The surface covered by this binder runs from a short helix, across the face of a few strands, to a glycine-rich loop. It mixes exposed hydrophobic side chains with acidic and small polar ones, and it belongs to a DUF6970 domain-containing protein from Bacteroidota. Every structure and outcome described here came from computational prediction, and none was measured in an experiment.

The target sequence, possibly one domain of the full protein: MKRYIILIIGLSIVYISSCQKLNIEKGTPKCITSLIKDFDNSQNCMDSVNVKKYSFQGKIVYVFNPGICGADMTSEVVDYNCNSLGFLGGISGNTIINCEDFSHAKFESVTWEKK

The starting design, a 94-residue minibinder: DRKYERILKLLEKFLRLLDKDEREFRRKFRRIIKRFREKINKLNNSNNPSKKFFAKRRAKSILSELEQFIRQNPKPLRKPRRELRKILREKRKQ

At the start, the binder's third helix made most of the contacts. Its early turns, including S50, F53 and F54, lay against the target helix that carries L35, D38, F39 and S42. Further along, binder R57 formed a salt bridge with target E76, S61 met target F87, and E65 reached the target loop at G90, I91 and S92. From the second helix, R31 and R35 engaged target D72. Each variant was built on the best design so far, called the reference, and compared with it.

The first swap, S64D, replaced a serine in the third helix that had no steady contact with the target. The variant was a better predicted binder and became the reference. The aspartate made no steady contact either, so the interface does not explain the gain.

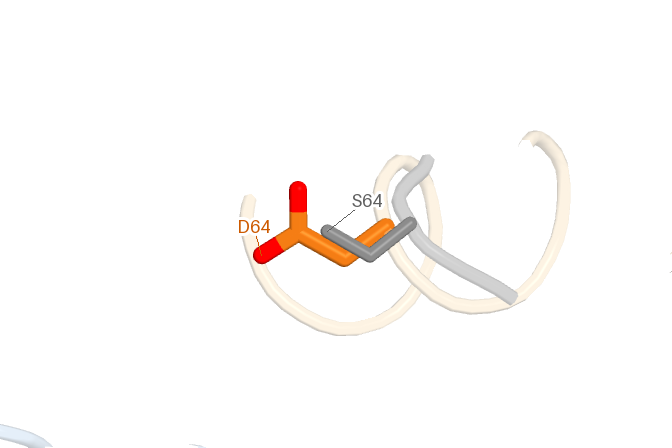
Binder swap S64D, with the old side chain in gray and the new one in orange; target residues, blue in these close-ups, are too distant to be drawn here. Dashes in these pictures mark polar contacts in a single prediction; only those that persist from model to model count as bonds in the text.

F53E put a carboxylate in place of a ring that rested against target L35. This was predicted to be very harmful, and the binder could no longer be placed on the target with confidence. A negative charge is probably a poor neighbor for both the nonpolar L35 and the nearby acidic D38.

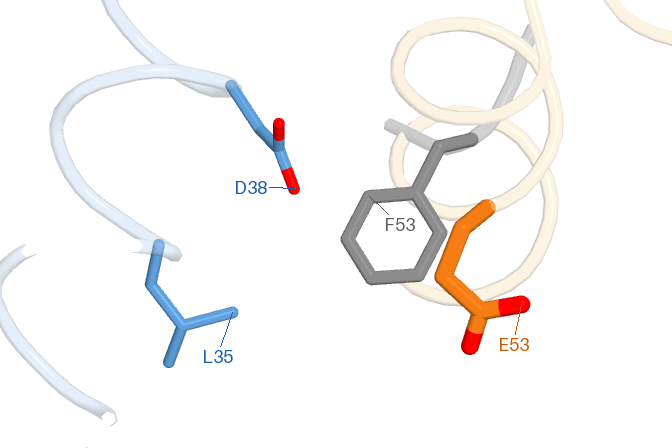
Binder swap F53E beside target L35 and D38.

In the loop before the third helix, N48 formed a hydrogen bond to the backbone of target N41. With N48R, the design was a far poorer predicted binder, again without a reliable docked position. The long, charged arginine may fit this loop badly, though there were no trustworthy contacts to confirm it.

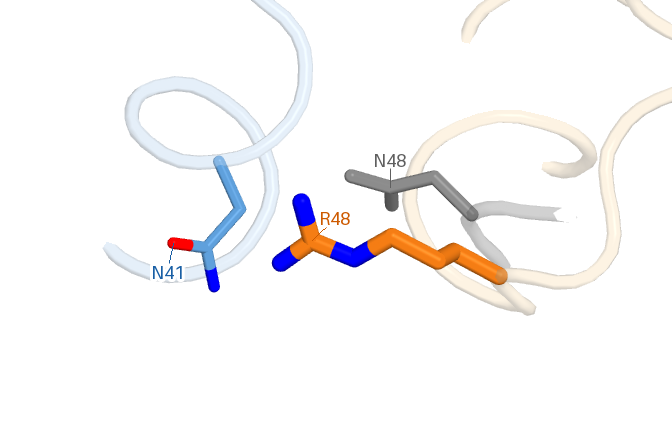
Binder swap N48R near target N41.

I62V and E65D shortened two side chains together. I62 had no steady target contact, while E65 lay against target G90 and I91 and hydrogen-bonded to the backbone of I91 and S92. The result was a far better predicted binder, and both swaps entered the reference.

V62 remained out of contact. D65 kept the glutamate's interactions, added a further hydrogen bond to S92 and touched target F87. Around it, binder S61 gained a hydrogen bond to target T74, D64 met F87 and Q68 met S92, although binder N48 and R58 lost their hydrogen bonds to N41 and T74. A shorter acid may let the helix sit closer while still accepting bonds from the loop's backbone amides, but neither swap was tested alone.

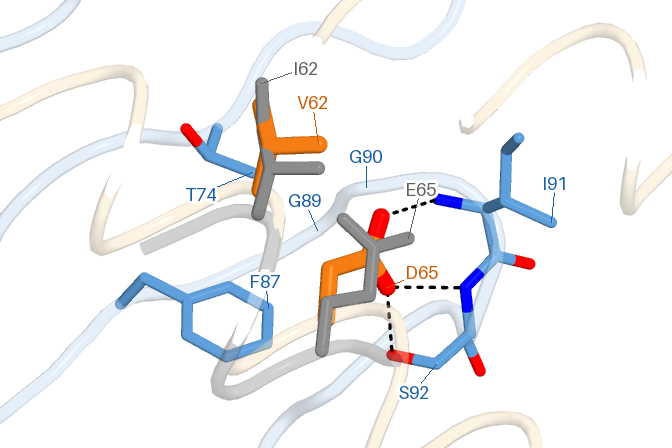
Binder swaps E65D and I62V, with target T74, F87 and G89 through S92.

F53Y and F54H made neighboring rings more polar. F53 was now touching target L35 and D38, and F54 sat against D38, F39 and S42. Together, the swaps were predicted to be very harmful. Y53 retained only L35, and H54 stayed against D38 and F39 while hydrogen-bonding to S42. Binder K42 gained a bond to the backbone of target S42, but binder S50 and K51 lost close contacts with the target helix. This patch may prefer nonpolar side chains, although the blame cannot be divided between the swaps.

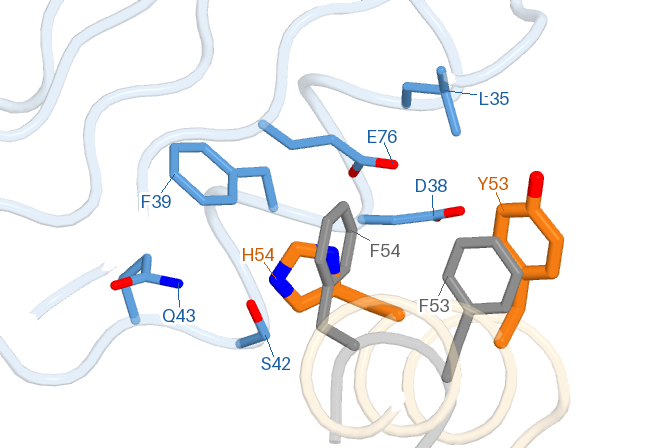
Binder swaps F53Y and F54H, with target residues including L35, D38, F39 and S42.

Next came D65H with Q68T. D65 held the hydrogen bonds to the target loop at I91 and S92, and Q68 touched target S92 and N94. The variant was a much poorer predicted binder, with no dependable placement on the target. Histidine is bulkier than aspartate and cannot offer the same charged oxygens to backbone amides, which is a plausible cause, but threonine may have contributed too.

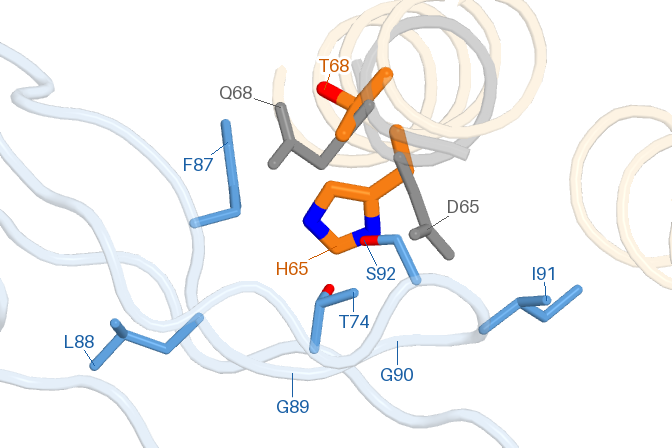
Binder swaps D65H and Q68T, with target T74 and the stretch from F87 to S92.

E67Q removed the charge from a third-helix residue with no steady target contact. The prediction was that this would do considerable harm. Q67 also stayed clear of the target. Binder R58 gained a bond to target S42 and D65 touched T74, while S50 and K51 lost close contacts with the target helix. How the swap caused these distant shifts is unclear.

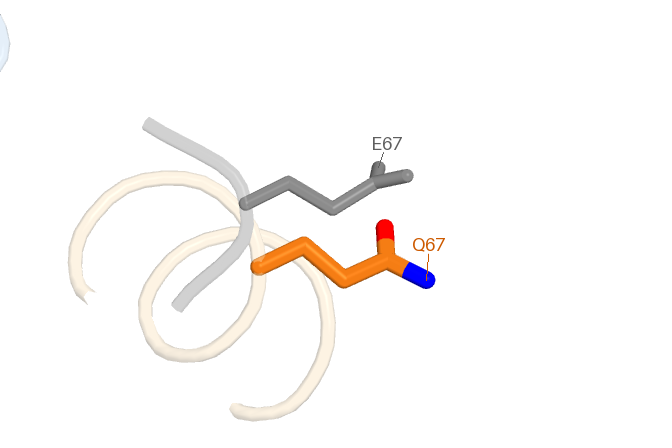
Binder swap E67Q, with no target residue near enough to be drawn.

K28R was paired with N48Y. K28, in the second helix, leaned on target I91, and N48 by now only grazed target N41. This combination was a far poorer predicted binder. R28 still reached I91, Y48 found no steady partner, and binder S50 lost N41, despite new contacts from D65 to target T74 and Q68 to target N94. Given the earlier arginine result, bulk at position 48 is a suspect, but K28R cannot be cleared.

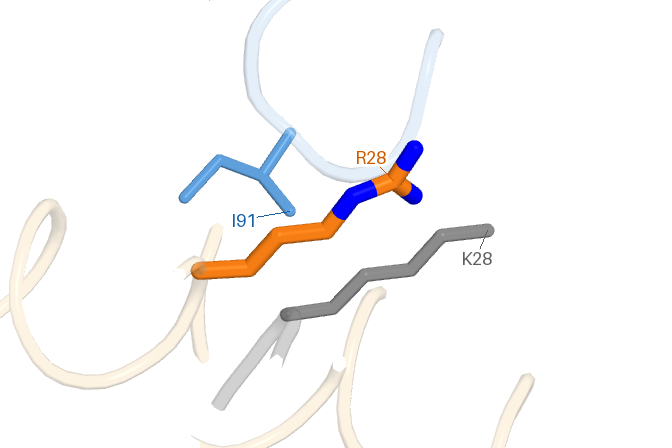
Binder swap K28R beside target I91.

F53L exchanged the ring touching target L35 and D38 for a smaller hydrophobic side chain. On this reference, it was predicted to be very harmful. L53 made no steady contact, and binder S50 and K51 again lost close contacts with the target helix, while R58 and D65 engaged target T74. In this setting, leucine apparently did not reach far enough to keep that end of the helix seated.

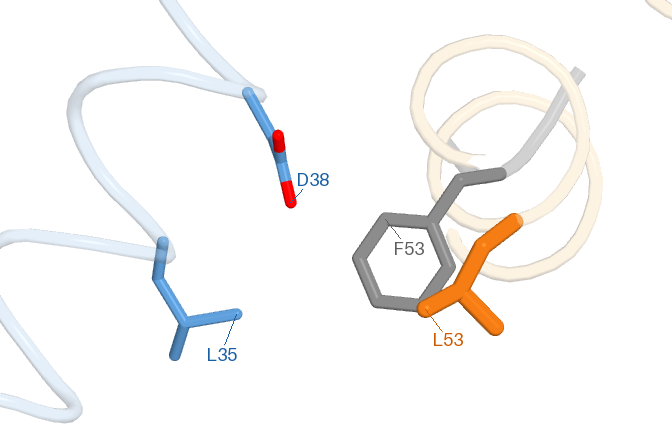
Binder swap F53L near target L35 and D38.

Binder R35, which hydrogen-bonded to the backbone of target A71, was then changed in R35N. The swap was predicted to be harmless, with no real gain, so the reference stood. The asparagine bonded to target D72 instead, suggesting that a shorter polar group could serve here.

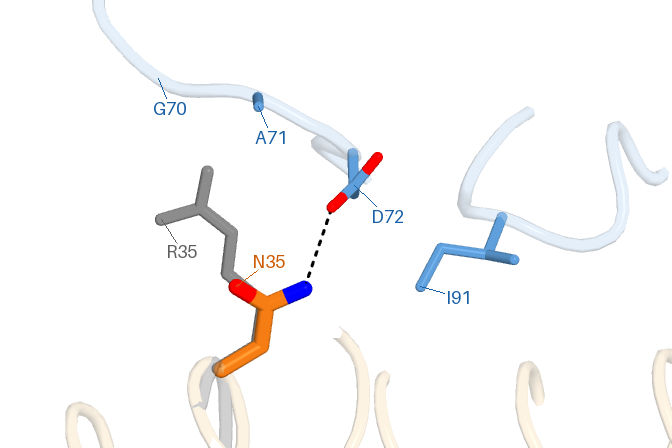
Binder swap R35N, with target G70, A71, D72 and I91.

K51R altered a lysine that touched target S42 and hydrogen-bonded to target N44. Predicted binding was about the same, and the lysine was kept. Arginine reproduced both interactions, as might be expected of another long, positive side chain.

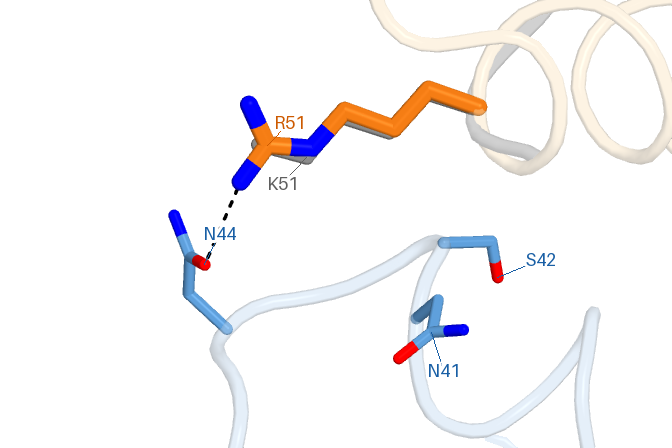
Binder swap K51R, with target N41, S42 and N44.

F69L replaced a third-helix ring that lay against target I91. The design was a better predicted binder and took over as the reference. L69 touched target S92, while binder R31 gained contact with I91 and R35 formed a salt bridge with target D72. The smaller side chain may have left room for the second helix to settle against the target.

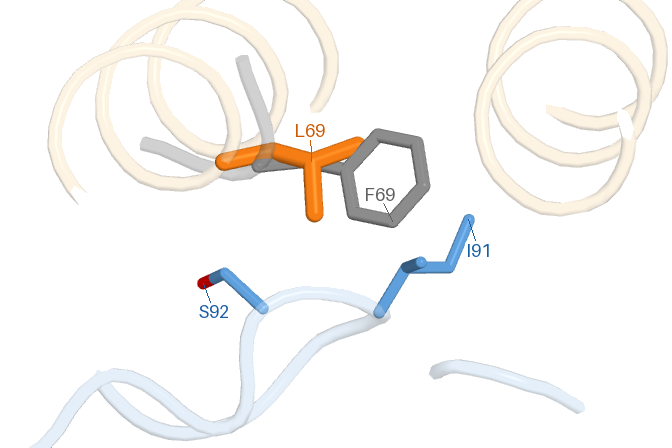
Binder swap F69L beside target I91 and S92.

Q68N shortened the amide that reached target S92 and N94. This was predicted to be neutral and was not carried forward. N68 kept only N94, and binder S50 lost target N41, so the reach to S92 seemed dispensable.

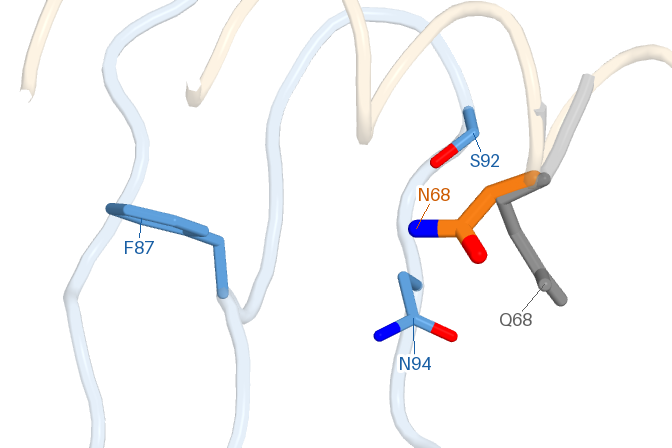
Binder swap Q68N, with target F87, S92 and N94.

K51N removed both length and charge from the lysine resting on target S42. It too was predicted to be harmless, leaving the reference unchanged. The asparagine only brushed target N41 and S42, and binder S50 lost its contact with N41. Taken with K51R, this suggests that position 51 contributed little.

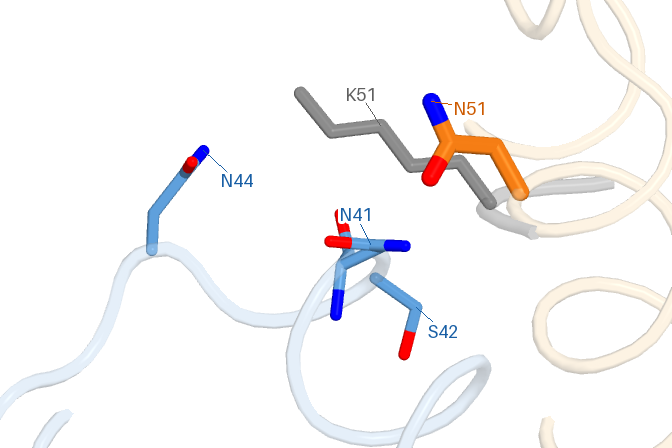
Binder swap K51N, with target N41, S42 and N44.

Binder R31 formed a salt bridge with target D72 and lay against I91. Swapping it in R31Y gave a far poorer predicted binder. Tyrosine touched both residues but could not form the salt bridge, which implies that the charge pairing mattered more than simply covering the surface.

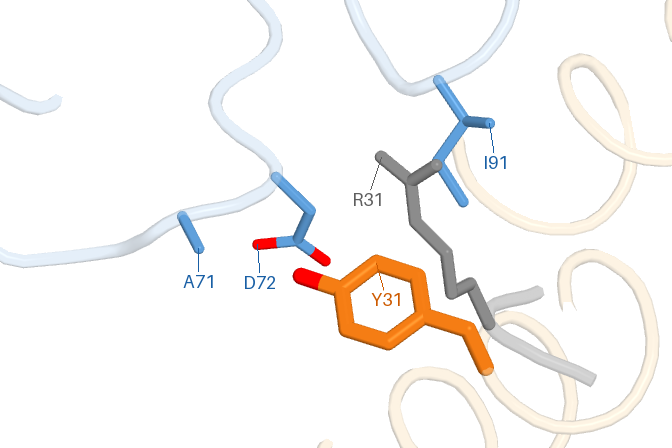
Binder swap R31Y, with target A71, D72 and I91.

K28Y was combined with F53L, changing the residues that touched target I91 and L35, respectively. The pair was predicted to be harmful. Y28 stayed against I91, and L53 met target D38 instead of L35. Losing the hydrophobic contact with L35 may have been costly, but the two effects could not be separated.

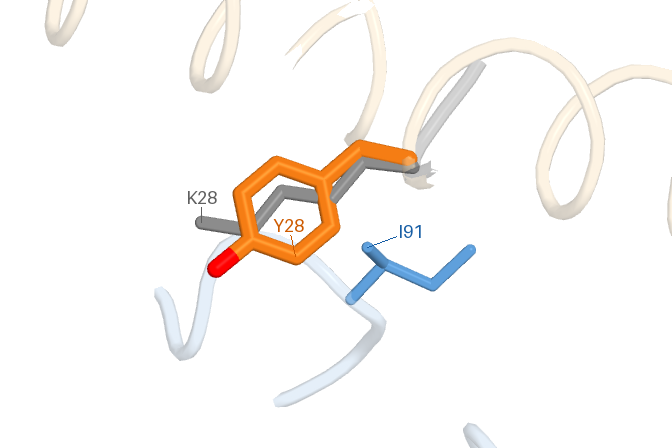
Binder swap K28Y beside target I91.

R35L put a nonpolar side chain where the binder's arginine touched target A71 and D72 and formed a salt bridge with the latter. This made a poorer predicted binder. The leucine contacted target I91 and left D72 behind. Since asparagine had been tolerated on an earlier reference, the likely need was for a polar partner to that loop, charged or not.

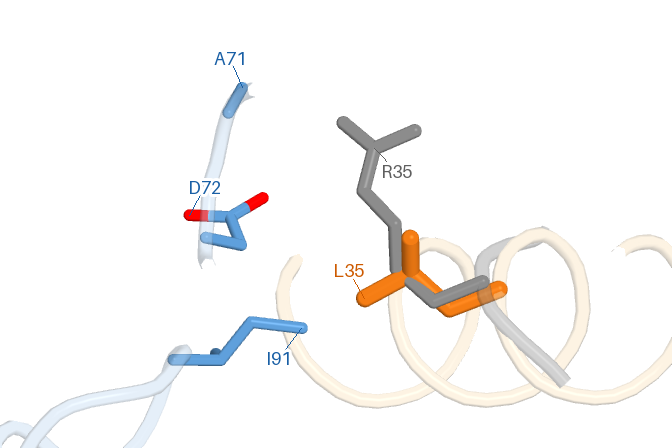
Binder swap R35L, with target A71, D72 and I91.

F53L was also tried with S61G. F53 touched target L35, while S61 hydrogen-bonded to target T74 and lay against F87. This variant was a better predicted binder, and both swaps were kept. L53 touched target D38, and G61 only skimmed T74 and F87. Binder F54 and R57 took up the contact with L35, and R58 gained a hydrogen bond to target Q43, while Q68 lost S92.

Removing the side chain at 61 may have let the helix shift so that its neighbors covered for the missing ring. That would fit the poorer results for F53L when serine was present, but S61G was never tested alone.

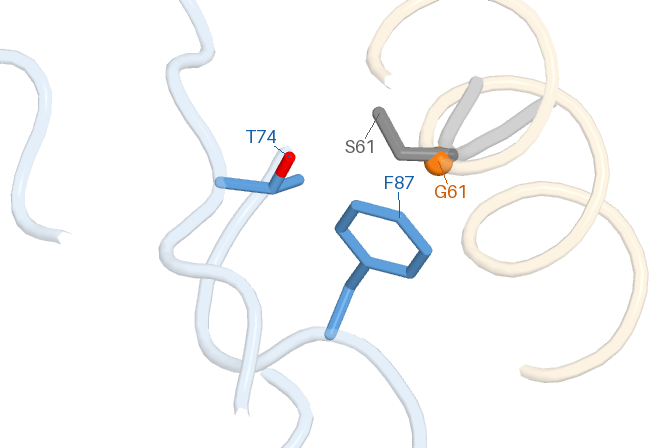
Binder swap S61G, with target T74 and F87.

That variant was the best overall and a far better predicted binder than the start, with a confidently modelled interface. It carried F53L, S61G, I62V, S64D, E65D and F69L.

Its sequence: DRKYERILKLLEKFLRLLDKDEREFRRKFRRIIKRFREKINKLNNSNNPSKKLFAKRRAKGVLDDLEQLIRQNPKPLRKPRRELRKILREKRKQ

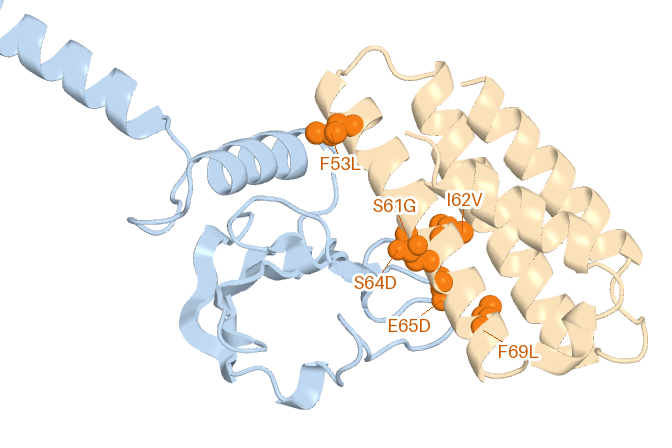
The whole final complex, with the target in pale blue, the binder in pale orange and the side chains that differ from the start as orange spheres.

For this target, the predictions favor a binder that holds both the helix and the glycine-rich loop. Against the target helix, they favor nonpolar side chains at binder positions 53 and 54, with F54 covering target L35, D38, F39 and S42. Phenylalanine was preferred at 53 except when leucine came with glycine at 61. Binder S50 and R57 retained their polar links to target D38 and E76 in the best design, though neither was varied.

At the target's I91 and S92, the favored arrangement has a short acid at binder position 65 to accept backbone hydrogen bonds and leucine rather than phenylalanine at 69, with aspartate at 64 beside target F87. Target D72 appears to want a positive partner at binder position 31 and a polar one at 35. Position 51 tolerated arginine or asparagine, and 68 tolerated a shorter amide.

The predictions argue against an acid at 53, tyrosine at 31 and leucine at 35. With less certainty, they also disfavor bulk at 48, more polar rings at 53 and 54, and histidine at 65. They favor keeping binder E67, even though it made no steady contact with the target.